Side-chain swaps in a minibinder against a Chloroflexota anti-sigma factor antagonist

The target was an anti-sigma factor antagonist from Chloroflexota.

Target sequence: MEVEVVNFKRSSIVNVKGRIDSSTSPELLRKFNTLIDDGTYRIVFNMNEVTFISSAGLRVLITTQKKCKRHNRGELVLSSVPENILAALDLAGFLPLFKIYTTDIEAVGNF

Starting sequence of the 88-residue minibinder: DLINIKELVETAQTIVDVGADKMPPGIVKSLRKRLKKVAKEAGDKEFEKDDPELKRIARKLLKIAKVNAKYFKVVRLLIIDKVEALLN

All structures and binding changes described here were predicted by a computational model, and none was measured.

In trial 1, p.Phe72Lys greatly weakened predicted binding to the target. In the starting design, Phe72 lay in a binder loop and rested against target Pro96 and Leu97. With lysine there, the model could not place the binder with confidence. This nonpolar patch probably suited an aromatic ring much better than a flexible, charged side chain. The starting design remained the running best.

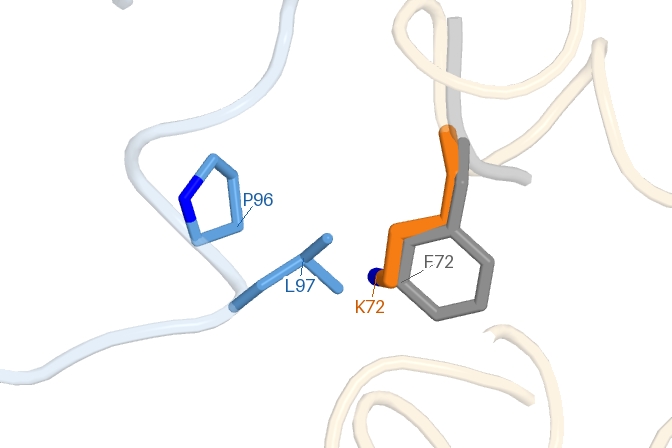
Binder swap p.Phe72Lys beside target Pro96 and Leu97, with the old side chain in gray, the new one in orange and target residues in blue. Throughout, dashed lines are the polar contacts of just the one model drawn; some don't hold up in repeat predictions, and the text doesn't count them.

In trial 2, predicted binding strength for the p.Leu78Met variant seemed level with the running best. Leu78, in binder helix 4, had touched target Ser55 and Leu58, whereas methionine leaned on target Arg59. Binder Thr11, Lys22 and Leu77 also lost their packing against the target. A flexible hydrophobic residue of similar size was apparently an adequate substitute, but the swap was not kept.

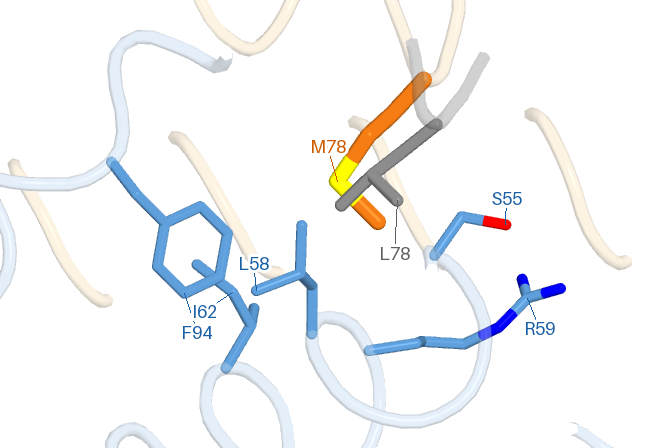
Binder swap p.Leu78Met with target Ser55, Leu58, Arg59, Ile62 and Phe94.

For the p.Leu8Glu/p.Lys63Pro variant of trial 3, binding was expected to be stronger than the running best's. Leu8, in binder helix 1, had made no steady contact, but glutamate formed a salt bridge with target Arg59. Position 63, in binder helix 3, had no lasting contact before or after. Binder Lys22 and Leu77 lost their packing, and binder Lys82 no longer held its positive charge near that arginine. Better charge pairing was a plausible cause of the gain, although neither swap was tested alone. Both were carried forward.

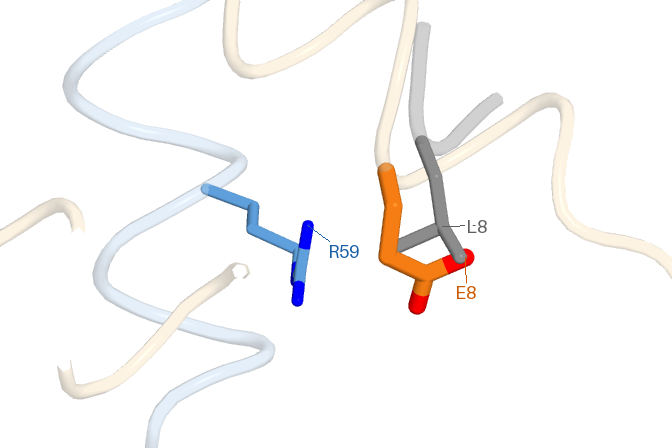
Binder swap p.Leu8Glu with target Arg59.

Per the model, binding after p.Glu7Gln/p.Leu77Met in trial 4 moved neither up nor down relative to the running best. In binder helix 1, the neutral Gln7 still lay against target Arg59 but lacked the salt bridge of Glu7. In helix 4, Leu77 had only grazed target Leu58 and Ala92, while methionine settled against both and against target Ser55. The added packing may have offset the lost charge pair, or both changes may have mattered little. Neither swap was kept.

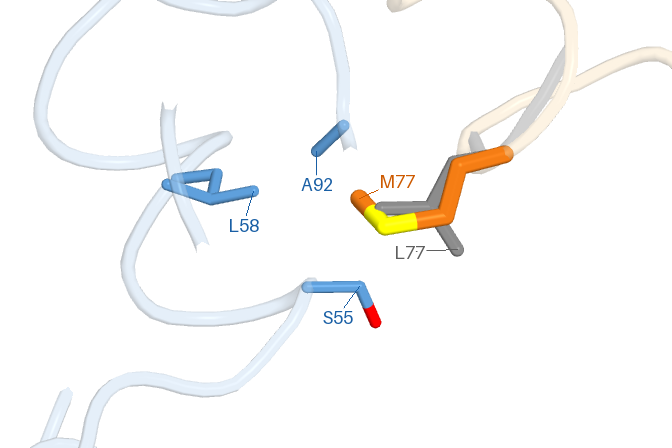
Binder swap p.Leu77Met with target Ser55, Leu58 and Ala92.

In trial 5, p.Val74Ile left predicted binding essentially unchanged. Val74, in binder helix 4, had formed a backbone-to-backbone hydrogen bond with target Ala92 and rested on target Phe94. Isoleucine packed against both residues without that bond, and the salt bridge from binder Glu8 to target Arg59 also disappeared. The site seemed to accept a slightly larger side chain with the same beta branching, though the contacts did not explain why the losses cost so little. Valine was retained.

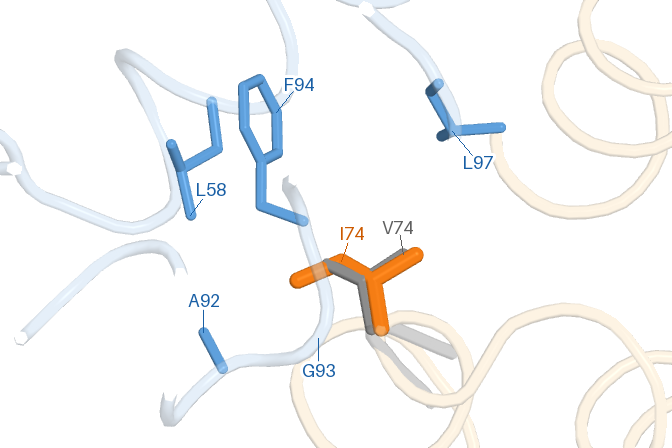
Binder swap p.Val74Ile with target Leu58, Ala92, Gly93, Phe94 and Leu97.

In trial 6, modelled binding strength for the p.Val18Leu/p.Val74Tyr variant seemed far lower than for the running best. Val18, in binder helix 1, had sat against target Gln65, Lys66 and Leu97, and binder Val74 had engaged target Ala92 and Phe94. The variant yielded no reliable complex. Both swaps enlarged an interface side chain, so crowding was a reasonable inference, but their effects could not be separated. Both were discarded.

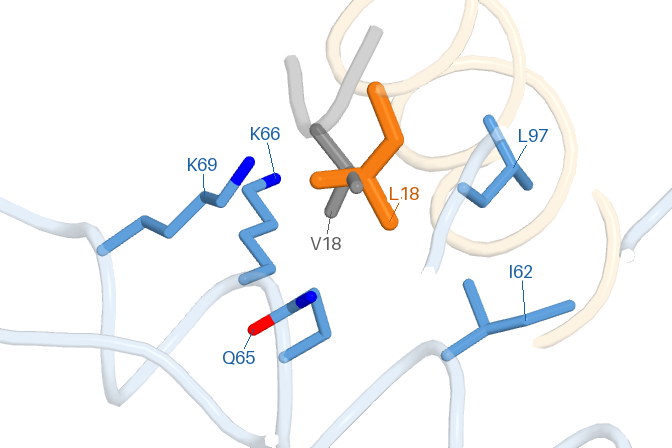
Binder swap p.Val18Leu with target Ile62, Gln65, Lys66, Lys69 and Leu97.

For the p.Val18Glu/p.Val74Trp variant of trial 7, binding was expected to be much weaker than the running best's. The binder's placement was too uncertain to show what replaced the valine contacts. Glutamate brought a charge to a position that had touched the nonpolar target Leu97 as well as Lys66, and tryptophan put a large ring system where the two backbones had met at target Ala92. Either could have disrupted the fit, and neither was kept.

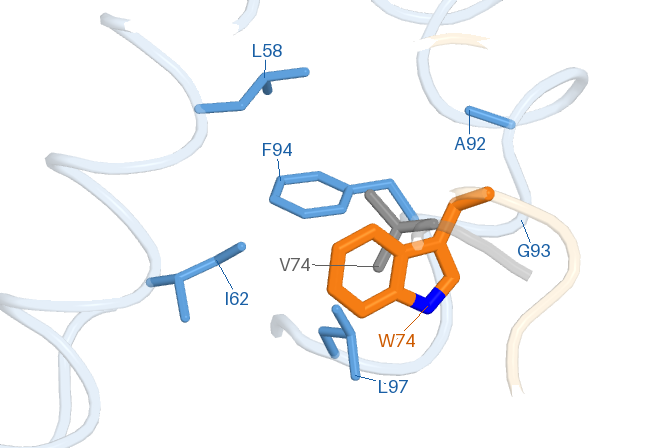
Binder swap p.Val74Trp with target Leu58, Ile62, Ala92, Gly93, Phe94 and Leu97.

Per the model, binding after p.Thr14Asp in trial 8 moved sharply upward relative to the running best. Thr14, in binder helix 1, had lain against target Ile62 and Lys66. Aspartate gave up the Ile62 contact but packed against target Thr63 and Lys66, making a hydrogen bond to the former and a salt bridge with the latter. A short acidic side chain appeared well matched to this neighboring hydroxyl and amine, since its carboxylate could engage both at once. The swap joined p.Leu8Glu/p.Lys63Pro in the running best.

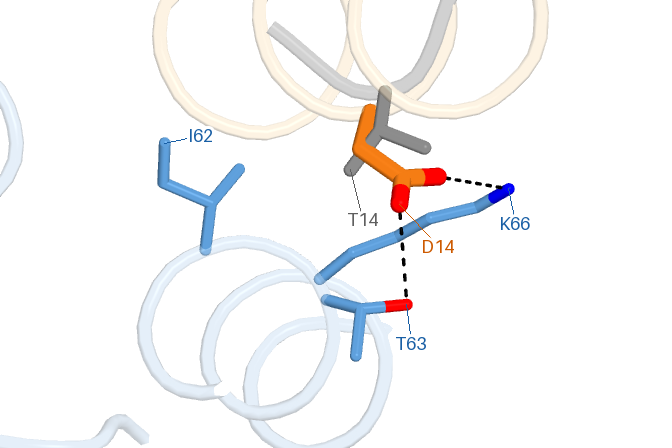
Binder swap p.Thr14Asp with target Ile62, Thr63 and Lys66.

In trial 9, p.Val74His severely weakened predicted binding. Valine had supplied the backbone hydrogen bond to target Ala92 and the contact with target Phe94, whereas histidine gave no dependable binding arrangement. Here a change at binder position 74 was sufficient by itself to cause a large loss. The polar, planar ring was presumably a poor match for a site that accommodated compact aliphatic groups. The swap was dropped.

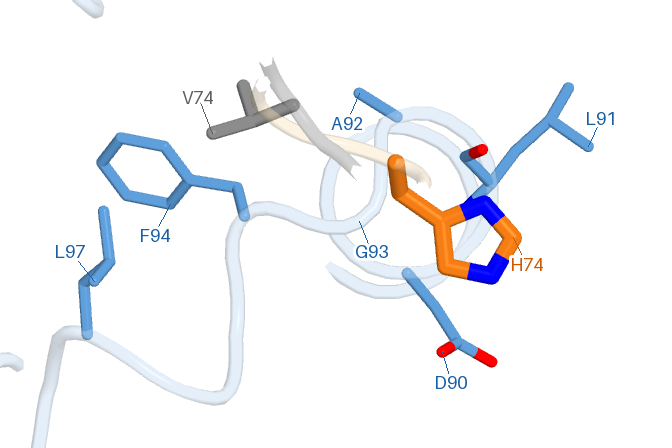
Binder swap p.Val74His, laid onto the earlier design's pose, with target Asp90, Leu91, Ala92, Gly93, Phe94 and Leu97.

In trial 10, computed binding strength for the p.Glu8Leu/p.Lys73Pro variant seemed lower than for the running best. Restoring binder Leu8 removed its position's salt bridge with target Arg59. Lys73, in binder helix 4, had hydrogen-bonded to the backbone of target Leu91 and lain against Gly93, but proline only brushed target Ala92 and Gly93. Binder Glu7 also lost its packing and Thr11 its hydrogen bond to the arginine, while binder Asp14 lost its packing against target Thr63. Each swap removed a polar interaction, so both may have contributed. Neither was carried forward.

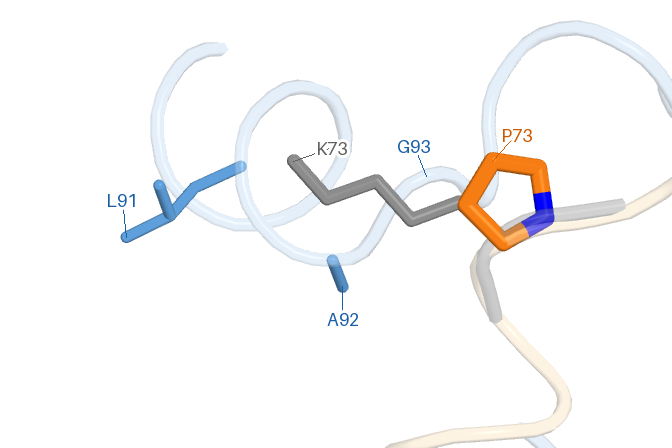
Binder swap p.Lys73Pro with target Leu91, Ala92 and Gly93.

For the p.Val74Met variant of trial 11, binding was expected to be far weaker than the running best's. Methionine kept valine's backbone bond to target Ala92 and its contact with Phe94, and also reached target Ile62, Gly93 and Leu97. Elsewhere, binder Lys22 exchanged its hydrogen bond to target Pro96 for packing, and binder Asp14 and Leu78 stopped packing against target Thr63 and Arg59, respectively. The longer side chain may have pushed the binder out of register, so that extra local contact came at the expense of the wider fit. Valine stayed.

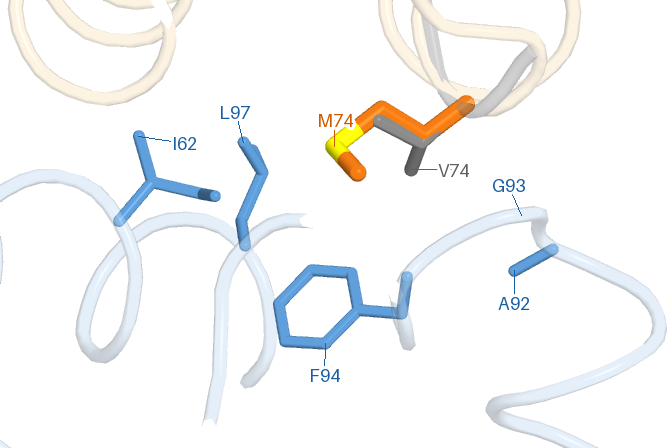
Binder swap p.Val74Met with target Ile62, Ala92, Gly93, Phe94 and Leu97.

Per the model, binding after p.Val74Ile in trial 12, now in a binder carrying Asp14, moved neither up nor down relative to the running best. This time isoleucine preserved the backbone hydrogen bond to target Ala92 while packing against Ala92 and Phe94. Set beside histidine and methionine, the result suggested that the position needed a compact, beta-branched shape as well as hydrophobicity. The swap was not adopted.

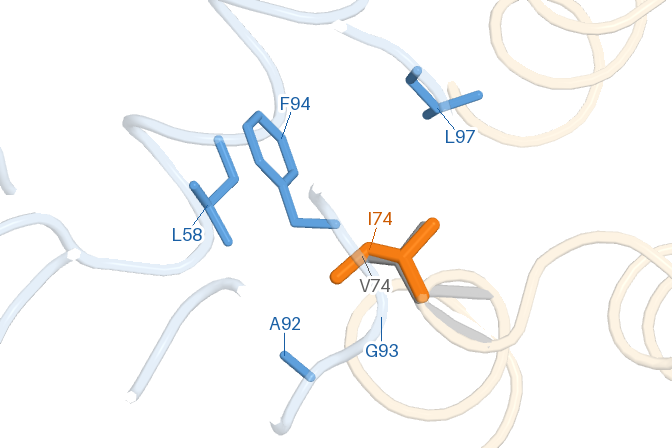
Binder swap p.Val74Ile with target Leu58, Ala92, Gly93, Phe94 and Leu97.

In trial 13, p.Val18His/p.Val74Gly greatly weakened predicted binding, and the model did not settle on a trustworthy complex. Histidine introduced a polar ring where binder Val18 had fitted against target Gln65, Lys66 and Leu97, with a backbone hydrogen bond to target Lys69. Glycine removed the side chain that had met target Phe94, and it also tends to destabilize helices. The loss could not be assigned to either swap, and both were rejected.

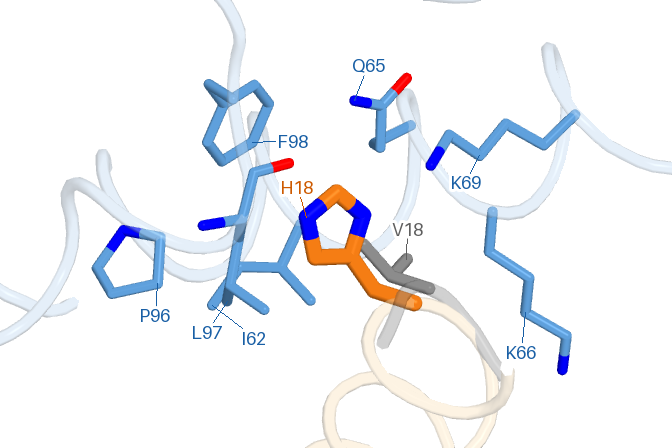
Binder swap p.Val18His, laid onto the earlier design's pose, with target residues including Gln65, Lys66, Lys69 and Leu97.

In trial 14, predicted binding strength for the p.Lys22Val variant seemed level with the running best. Lys22, in a binder loop, had donated a hydrogen bond to the backbone of target Pro96, and valine made no persistent contact. That bond apparently contributed little, perhaps because water competes well for a flexible lysine. The running best was unchanged.

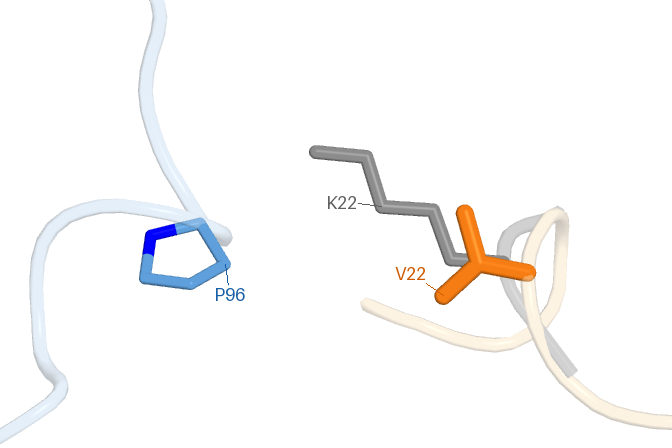
Binder swap p.Lys22Val with target Pro96.

For the p.Ile15Leu variant of trial 15, binding was expected to be weaker than the running best's. Ile15, in binder helix 1, had rested on target Ile62. Leucine kept this contact and reached target Leu97, but binder Val18 lost its own contact with Leu97, and binder Glu7 no longer packed against target Arg59. Because leucine and isoleucine are isomers, the cost probably arose from the shifted branch point disturbing nearby packing. Isoleucine was retained.

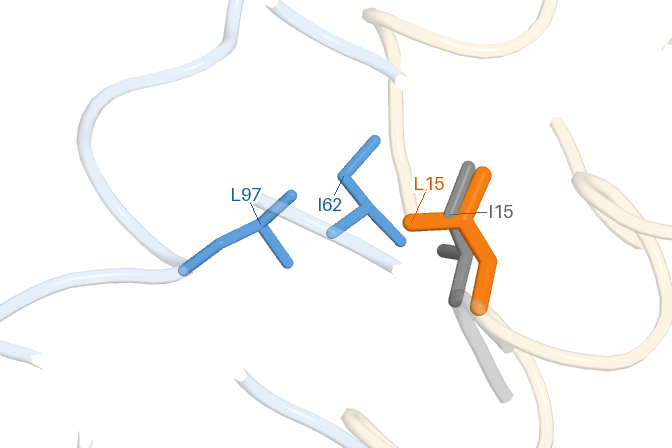
Binder swap p.Ile15Leu with target Ile62 and Leu97.

Per the model, binding after p.Phe72Gln in trial 16 moved steeply downward relative to the running best. The phenylalanine in the binder loop had lain against target Leu97, which glutamine scarcely reached, and binder Asp14 lost its packing against target Thr63. A neutral polar residue thus fared poorly, as lysine had, which pointed to loss of the hydrophobic ring as the shared cause. The swap was discarded.

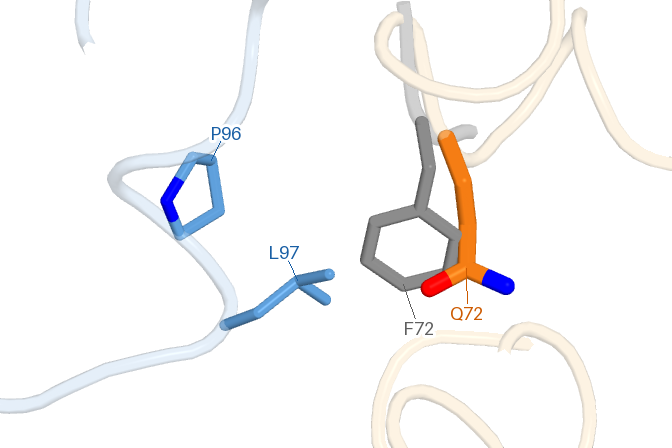
Binder swap p.Phe72Gln with target Pro96 and Leu97.

In trial 17, p.Glu7Asp/p.Leu78Phe weakened predicted binding by a wide margin. The shorter binder Asp7 kept the salt bridge with target Arg59 but not the packing. Binder Leu78 had touched target Ser55 and Arg59, with a backbone hydrogen bond to the latter. Phenylalanine lacked that bond and extended its contacts to target Leu58 and Ile62, while binder Asp14 again lost its packing against target Thr63. Since methionine had been tolerated at position 78, the rigid ring may have been too bulky, but a cost from Asp7 could not be excluded. Neither swap was kept.

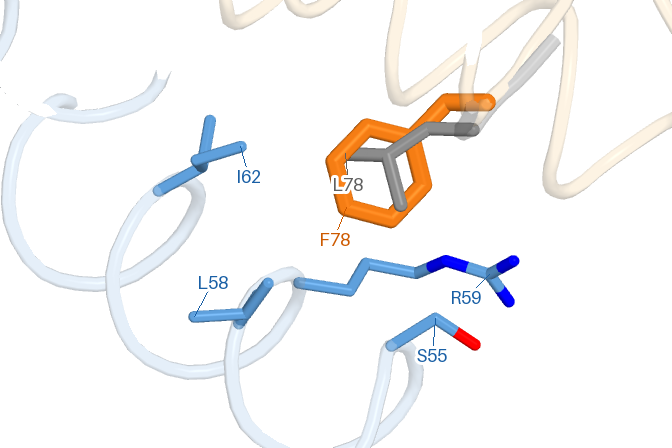
Binder swap p.Leu78Phe with target Ser55, Leu58, Arg59 and Ile62.

The best design overall was that of trial 8, which carried p.Leu8Glu/p.Thr14Asp/p.Lys63Pro and was predicted to bind far better than the starting design.

Final sequence: DLINIKEEVETAQDIVDVGADKMPPGIVKSLRKRLKKVAKEAGDKEFEKDDPELKRIARKLLPIAKVNAKYFKVVRLLIIDKVEALLN

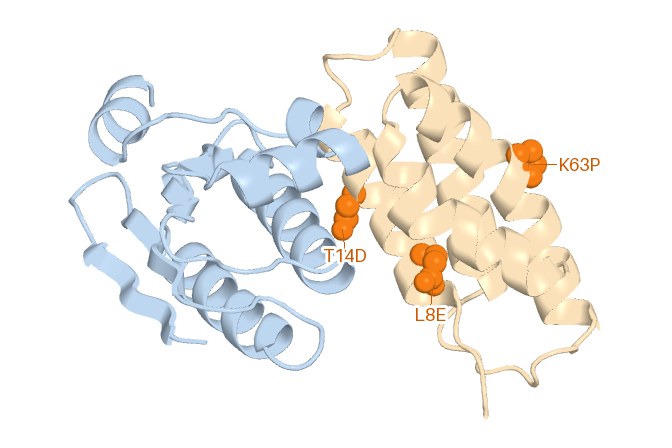
The whole final complex, with the target in pale blue, the binder in pale orange and the side chains that differ from the start as orange spheres.

Taken together, the predictions favored an acidic face on binder helix 1, opposite target Arg59 and Lys66. The clearest support was for Asp14, which linked target Thr63 and Lys66, with binder Asp17 also pairing with that lysine. Binder Glu7, Glu8 and Thr11 engaged the arginine, although the benefit of Glu8 was never isolated.

The predictions also favored closely fitted hydrophobic side chains on the binder: phenylalanine at 72 against target Leu97, valine or isoleucine at 74 against target Ala92 and Phe94, isoleucine at 15 against target Ile62, and leucine or methionine at 78. Binder Val18 and Lys73 seemed worth keeping, on the evidence of paired swaps only, whereas Lys22 was replaceable. The changes to avoid were polar residues at 72, long or ring-bearing side chains at 74, leucine at 15 and, less certainly, glycine at 74 or an aromatic residue at 78. Touching more of the target did not improve predicted binding when it unsettled the rest of the interface.